Designing a minibinder against a bacterial carboxymuconolactone decarboxylase-like protein

The site on this bacterial carboxymuconolactone decarboxylase-like domain-containing protein posed a mixed chemical problem. Its helices presented a tryptophan and aliphatic side chains beside acidic residues, with the N-terminus and a lysine-bearing loop nearby. A binder had to cover greasy surface without stranding charges away from water.

Target sequence: MADAEARQRGQAVVKQLFGQERDMSNPTAWDEITVDHLFGTIWSRPGLAIRDRSLIVVAALTALGKEPQLKRHLQGALNQGISRDEIIEIMIHLGHYAGWPAAVNGQRVARELFDELDGK

Starting 68-residue binder: SERERKRRRLIDALAEVAESVGFDPREARRALERASDDELLALAFQYLFANDDDETRASFAGFLELSR

The two are predicted to dock like this:
């Protein structure tokens, strides 16, 4: 399990990726492992920058078809300075490794997010 | 301890998931209680990222097989 400071580190990562901390006033076990372990321990490791971790996560979630989590992490990637054009380029690239259906679906999810951010 | 509390809550949640996909929760709990923290976390994230009950069932089946 995560150490005593993992909650604080996890919330810092969550805020950096998504703009605000997760509400942990009455957390489920799932909330605890997500904040304390995923973000507070794994994402907080020094061996890769958060931007690089965001690129990796977007690629994995696209290839695996995890669309709700992909949409969330596409927002996270934008917040790390990865541009909309770069996101579309990522989907084109993935079409040659993960297959066209996964890449097409990833591009659709990205364009839906862009439309939402643009008020459409 | 705080670690023990979090571990207990996670085991309880995972036992509920095991039951929801057809496993005996007492048998599942015995295996979960023997597992390392890392094994519990891996199973939990397999569940959280599962697309459907078939994927969840497969994850638990594999976990229970290896825990014997």
């Amino acid at each position: 399990m995560a150490d005593a400071e993992a909650r604080q580190r996890g919330q810092a990562v969550v805020k950096q990726l998504f703009g605000q901390e997760r509400d942990m006033s009455n957390p489920t076990a799932w909330d605890e492992i997500t904040v304390d372990h995923l973000f507070g321990t794994i994402w907080s490791r020094p061996g890769l920058a958060i931007r690089d971790r965001s690129l990796i996560v977007v690629a994995a979630l696209t290839a695996l078809g995890k669309e709700p989590q992909l949409k969330r992490h596409l927002q996270g990637a934008l917040n790390q300075g990865i541009s909309r054009d770069e996101i579309i380029e990522i989907m084109i690239h993935l079409g040659h490794y993960a297959g066209w259906p996964a890449a097409v679906n990833g591009q659709r999810v990205a364009r839906e997010l862009f439309d939402e951010l643009d008020g459409k | 301890s705080e670690r023990e509390r979090k571990r207990r809550r996670l085991i309880d949640a995972l036992a509920e998931v095991a039951e929801s996909v057809g496993f005996d929760p007492r048998e599942a709990r015995r295996a979960l209680e023997r597992a390392s923290d890392d094994e519990l976390l891996a199973l939990a994230f397999q569940y959280l990222f599962a697309n459907d009950d078939d994927e969840t069932r497969a994850s638990f089946a594999g976990f229970l097989e290896l825990s014997r």

All structures and outcomes here were computed, and none was measured at the bench. Each mutant was compared with the parent, meaning the best design up to that point. Changes are always in the binder, and target residues are labelled as such.

1. R9→S/L10→Q altered the first helix, where R9 formed a salt bridge with target E32 and a hydrogen bond to the target's P27 backbone, and L10 lay against target W30 and I33. Predicted affinity was lower, and the parent stayed. The mutant could not be placed reliably. Serine probably fell short of the acid while glutamine brought polarity to a greasy patch, though either could have been responsible.

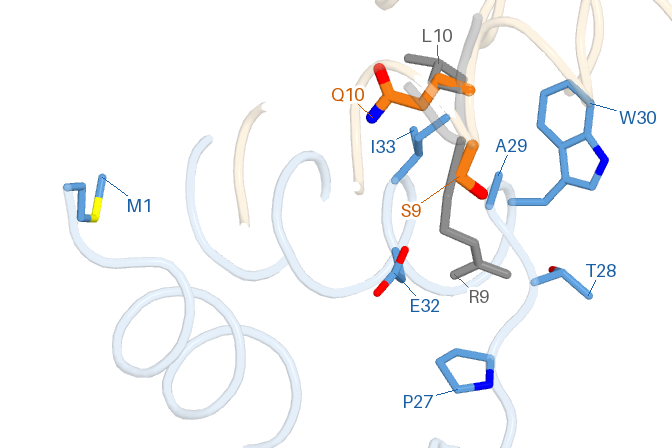
R9→S/L10→Q near target P27, W30, E32 and I33, with old side chains in gray, new ones in orange and target residues in blue. The close-ups each come from a single predicted structure, whose polar contacts are dashed; the text follows the consensus of the predictions, so the two can differ.

2. R3→V/L41→V replaced an arginine resting on target M1 and a third-helix leucine touching target I33 and H37. The pair was predicted to be tolerated, without gain, and was not kept. Both valines retained those contacts, while binder K6 reached target M1 and binder N51 lost its hydrogen bond to target K66. Neither original side chain seemed essential.

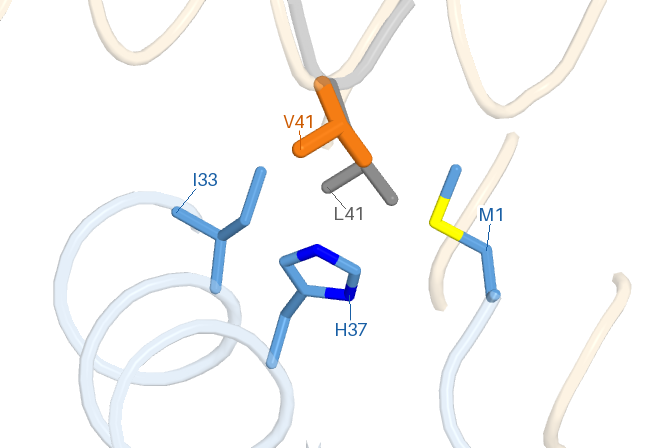
L41→V beside target M1, I33 and H37.

3. R3→E/L41→Y revisited the same positions, again facing target M1 and target I33 and H37, respectively. Predicted affinity was higher, and this became the parent. E3 still touched target M1. Y41 kept the leucine's partners, reached M1 too, and hydrogen-bonded to the target's A2 backbone. Binder K6 gained contact with target M1, and N51 let go of target K66. Tyrosine's reach and polar tip plausibly tied the helix to the N-terminus, but the charge reversal at position 3 may also have helped.

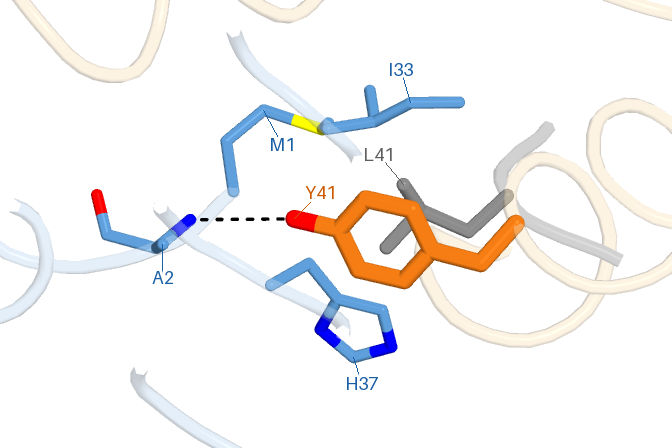
L41→Y with target M1, A2, I33 and H37.

4. R5→N/D37→V took away R5, which paired with target E32, and D37, which touched target M1 and hydrogen-bonded to its backbone. This was predicted to be severely damaging and was dropped. No dependable complex emerged. Asparagine lacks the charge and valine cannot hydrogen-bond through its side chain, so two polar links were probably lost together.

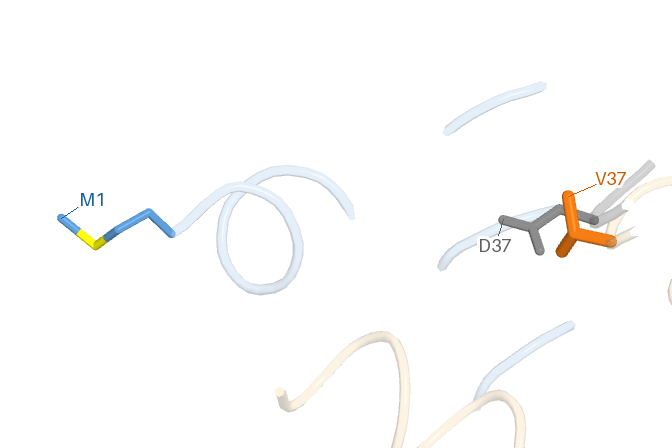
D37→V next to target M1.

5. R7→F/D37→V changed two residues that both leaned on target M1. The mutant had lower predicted affinity and was set aside. Its position on the target was uncertain. Phenylalanine might suit a methionine, but the recurrence of V37 in a weaker mutant suggested that the aspartate's hydrogen bond mattered.

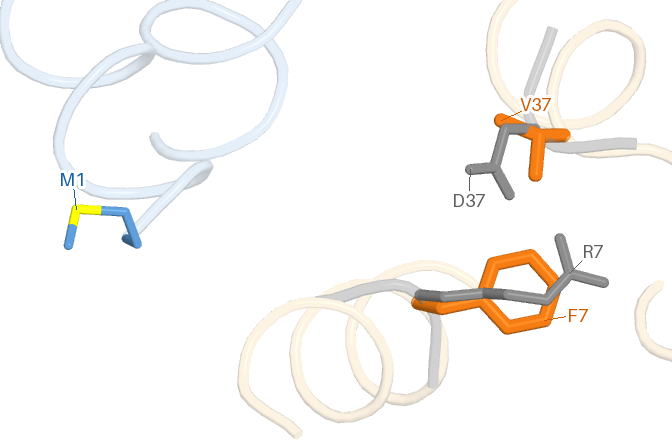
R7→F/D37→V around target M1.

6. A44→Y/L48→M involved an alanine that only grazed target W30 and I33, and a leucine packed against W30. Predicted affinity fell sharply, leaving the parent in place. There was no trustworthy arrangement to inspect. A tyrosine ring may have been too large for the gap, with any effect of the more flexible methionine unresolved.

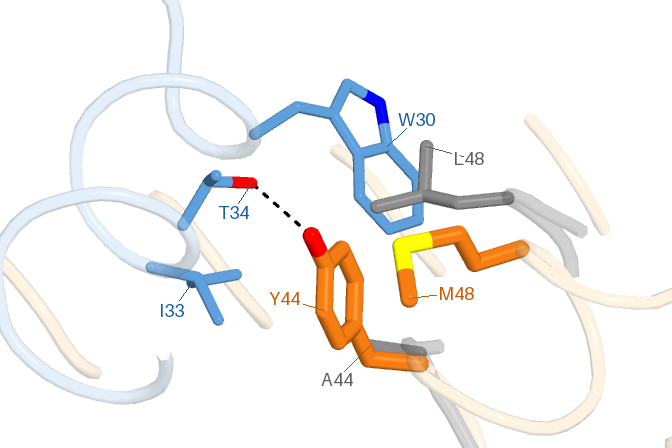
A44→Y/L48→M facing target W30, I33 and T34.

7. In R9→D/L10→V, the outgoing arginine contacted target P27, T28 and E32, and the leucine covered target W30 and I33. The predicted damage was heavy, and neither change was kept. The binding mode was unresolved. Aspartate would be expected to repel target E32, while valine is shorter than leucine and less comfortable in a helix.

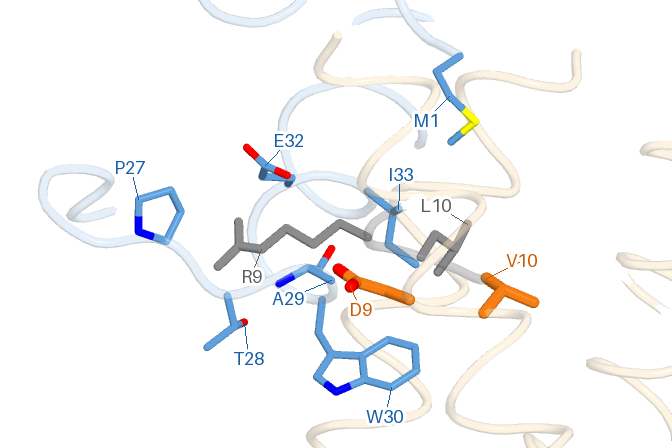
R9→D/L10→V laid onto the parent's pose, near target P27, W30, E32 and I33.

8. K6→Y/R9→L removed two positive charges. K6 touched target M1 and paired with target D36, despite lying near the like charge of target R7, and R9 linked to target P27, T28 and E32. Predicted affinity was much lower, so the parent stood. The mutant found no convincing placement, perhaps because both target acids had lost a partner.

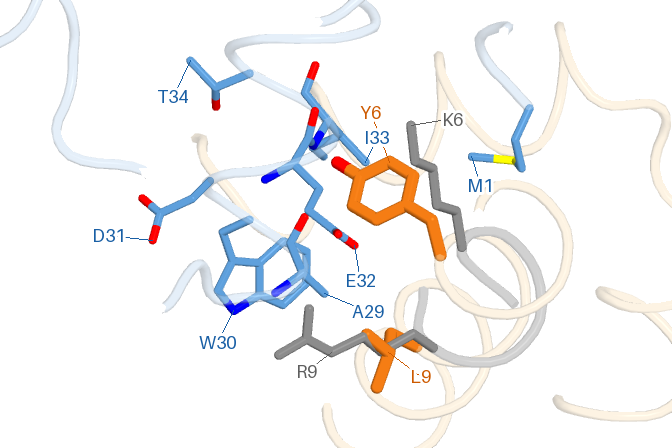
K6→Y/R9→L superimposed on the parent's pose, beside target M1, W30, E32 and I33.

9. L14→I/A44→D changed a leucine lying on target W30 and the alanine at the edge of target W30 and I33. It was predicted to be very damaging and was discarded. No firm pose was obtained. Burying a carboxylate against hydrophobic surface seemed the likelier cost, although isoleucine's branching could also have disturbed the fit.

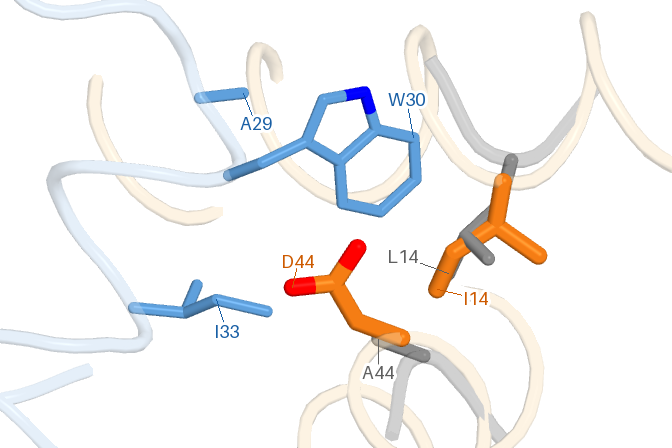
L14→I/A44→D overlaid on the parent's pose, with target A29, W30 and I33.

10. A42→Y/A44→G combined a position with no persistent target contact and the same alanine skimming target W30 and I33. The pair was predicted to be advantageous and became the parent. Y42 made no steady contact, and G44 still only brushed its neighbors. Binder L48 regained contact with target I33, while R5 lost its salt bridge and R9 released target P27 and T28. Glycine may have let the helix settle closer, consistent with the results for larger residues there, but a contribution from Y42 could not be excluded.

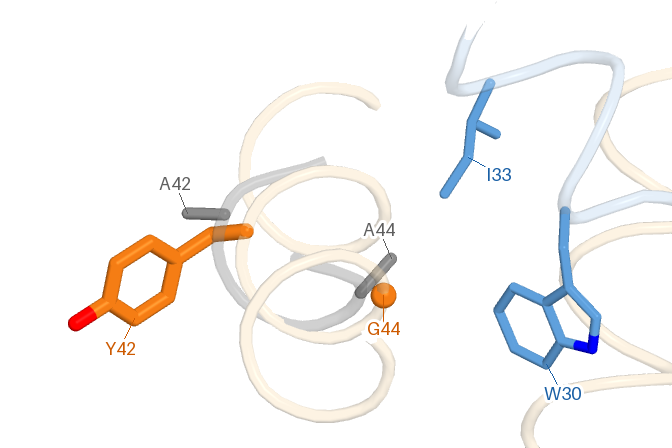
A42→Y/A44→G shown with target W30 and I33.

11. L14→M/L48→W replaced two leucines on target W30, of which L48 also touched target I33. Predicted affinity dropped steeply, and the parent was retained. The complex could not be modelled with confidence. Both replacements were hydrophobic, so shape, particularly tryptophan's bulk, was the probable difficulty.

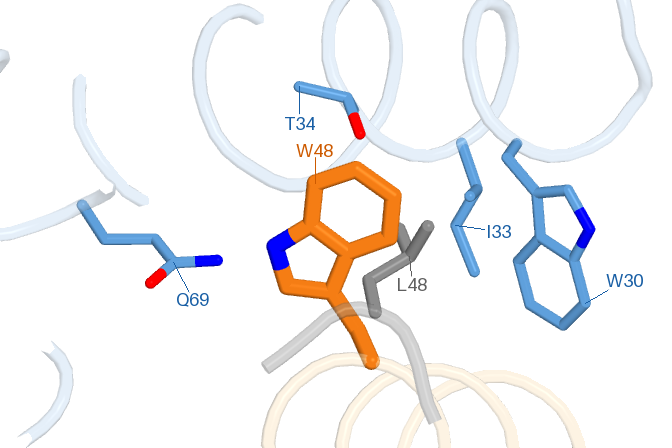
L48→W among target W30, I33, T34 and Q69.

12. N51→D/E55→M altered a loop residue lightly touching target G65 and K66, and a fourth-helix glutamate salt-bridged to K66. Much lower predicted affinity ruled it out. Neither new residue held a steady contact, although binder L10 picked up target M1. Moving the negative charge to position 51 apparently did not replace the salt bridge.

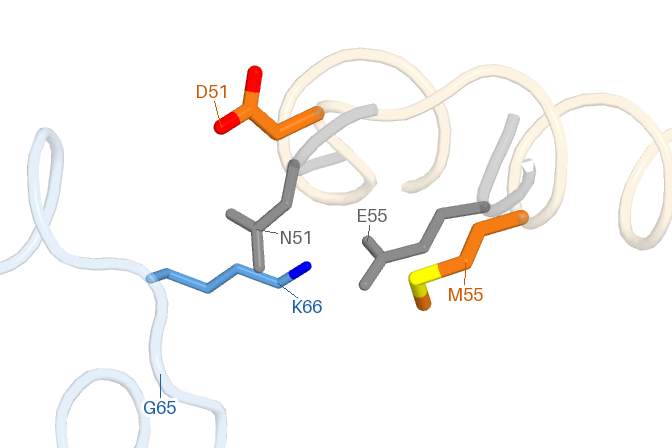
N51→D/E55→M near target G65 and K66.

13. K6→R/E55→Q changed the lysine touching target M1 and D36, and the glutamate paired with target K66. This was predicted to be damaging and was not adopted. R6 kept the D36 salt bridge and stayed near target R7, but lost M1. Q55 offered K66 a neutral hydrogen bond, and binder L48 gained a backbone hydrogen bond with target Q69. The lost charge pair or the lost packing could explain the decline.

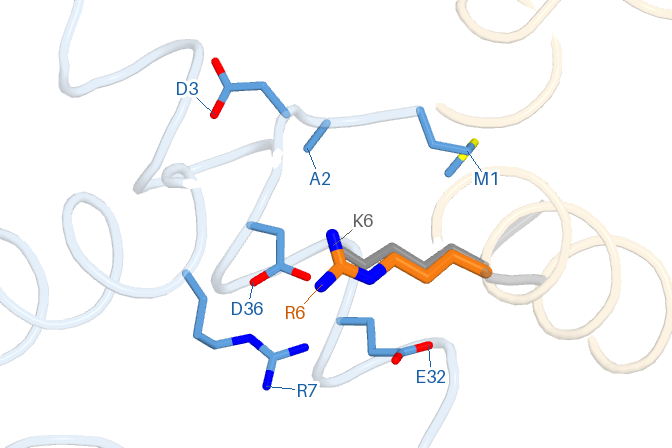
K6→R with target M1, R7, E32 and D36.

14. E3→L/R9→I replaced the glutamate on target M1 and the arginine paired with target E32. Predicted affinity was far lower, and the parent carried on. No reliable pose resulted. Position 3 had accepted hydrophobic valine earlier, so suspicion fell mainly on losing R9.

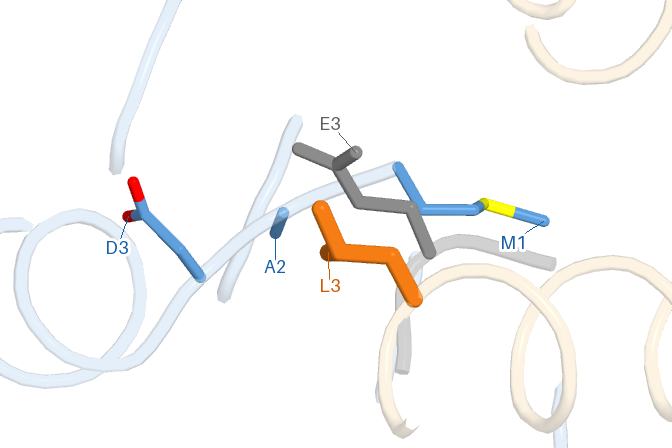
E3→L beside target M1, A2 and D3.

15. K6→I/A13→G exchanged the lysine contacting target M1 and D36, and an alanine resting on target W30. A large predicted loss meant that neither was retained. The binder's placement was indeterminate. Isoleucine could not pair with D36, and glycine probably removed packing and loosened the helix.

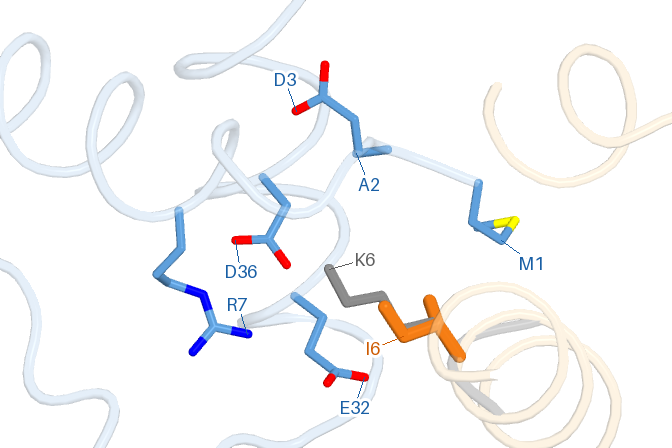
K6→I placed on the parent's pose, near target M1, R7, E32 and D36.

16. F49→L/S59→A changed a phenylalanine that touched target Q69 and formed a backbone hydrogen bond with target K66, plus a serine without lasting target contact. Predicted affinity rose, and both changes were kept. L49 preserved those interactions and also packed against K66. New hydrogen bonds joined binder L48's backbone to target Q69, and binder N51 to the target's G65 backbone. The smaller leucine may have seated better against this loop, while A59, still away from the target, may have stabilized its own helix.

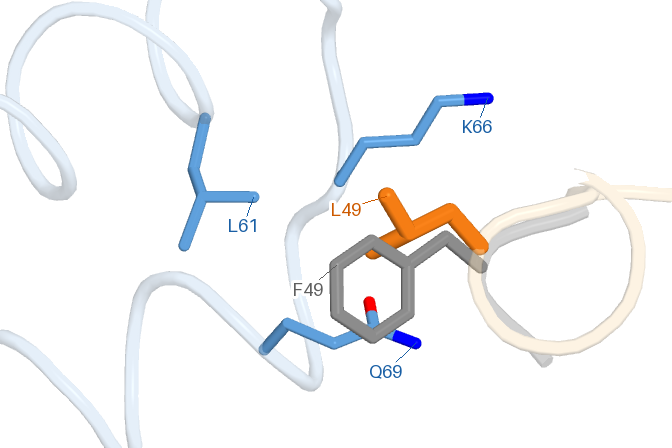
F49→L with target L61, K66 and Q69.

Mutant 16 was the best overall, carrying R3→E/L41→Y/A42→Y/A44→G/F49→L/S59→A. Its modelled interface was confident and its predicted affinity far higher than at the start.

Final sequence: SEEERKRRRLIDALAEVAESVGFDPREARRALERASDDELYYLGFQYLLANDDDETRAAFAGFLELSR

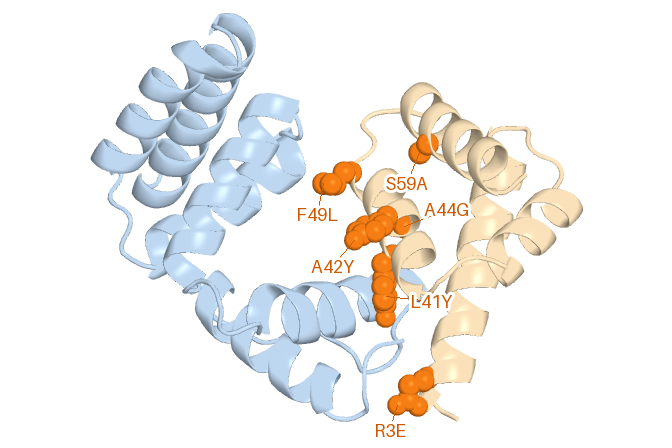
The final complex, with the target pale blue, the binder pale orange and side chains differing from the start as orange spheres.

The predictions favored a closely fitted hydrophobic center with polar partners around it, although paired changes left individual contributions uncertain. Target W30 and I33 were covered by binder L10, A13, L14, V17, F45, Y47 and L48, with minimal bulk at position 44. Around the edge, the favored design placed K6 at target D36, R9 at target E32 and E55 at target K66. D37 and Y41 hydrogen-bonded to the target's N-terminal backbone, and L49 fitted against target K66 and Q69. On these predictions, the things to avoid were removing those three charge pairs or D37, reshaping the central leucines, and putting a large or charged side chain at position 44.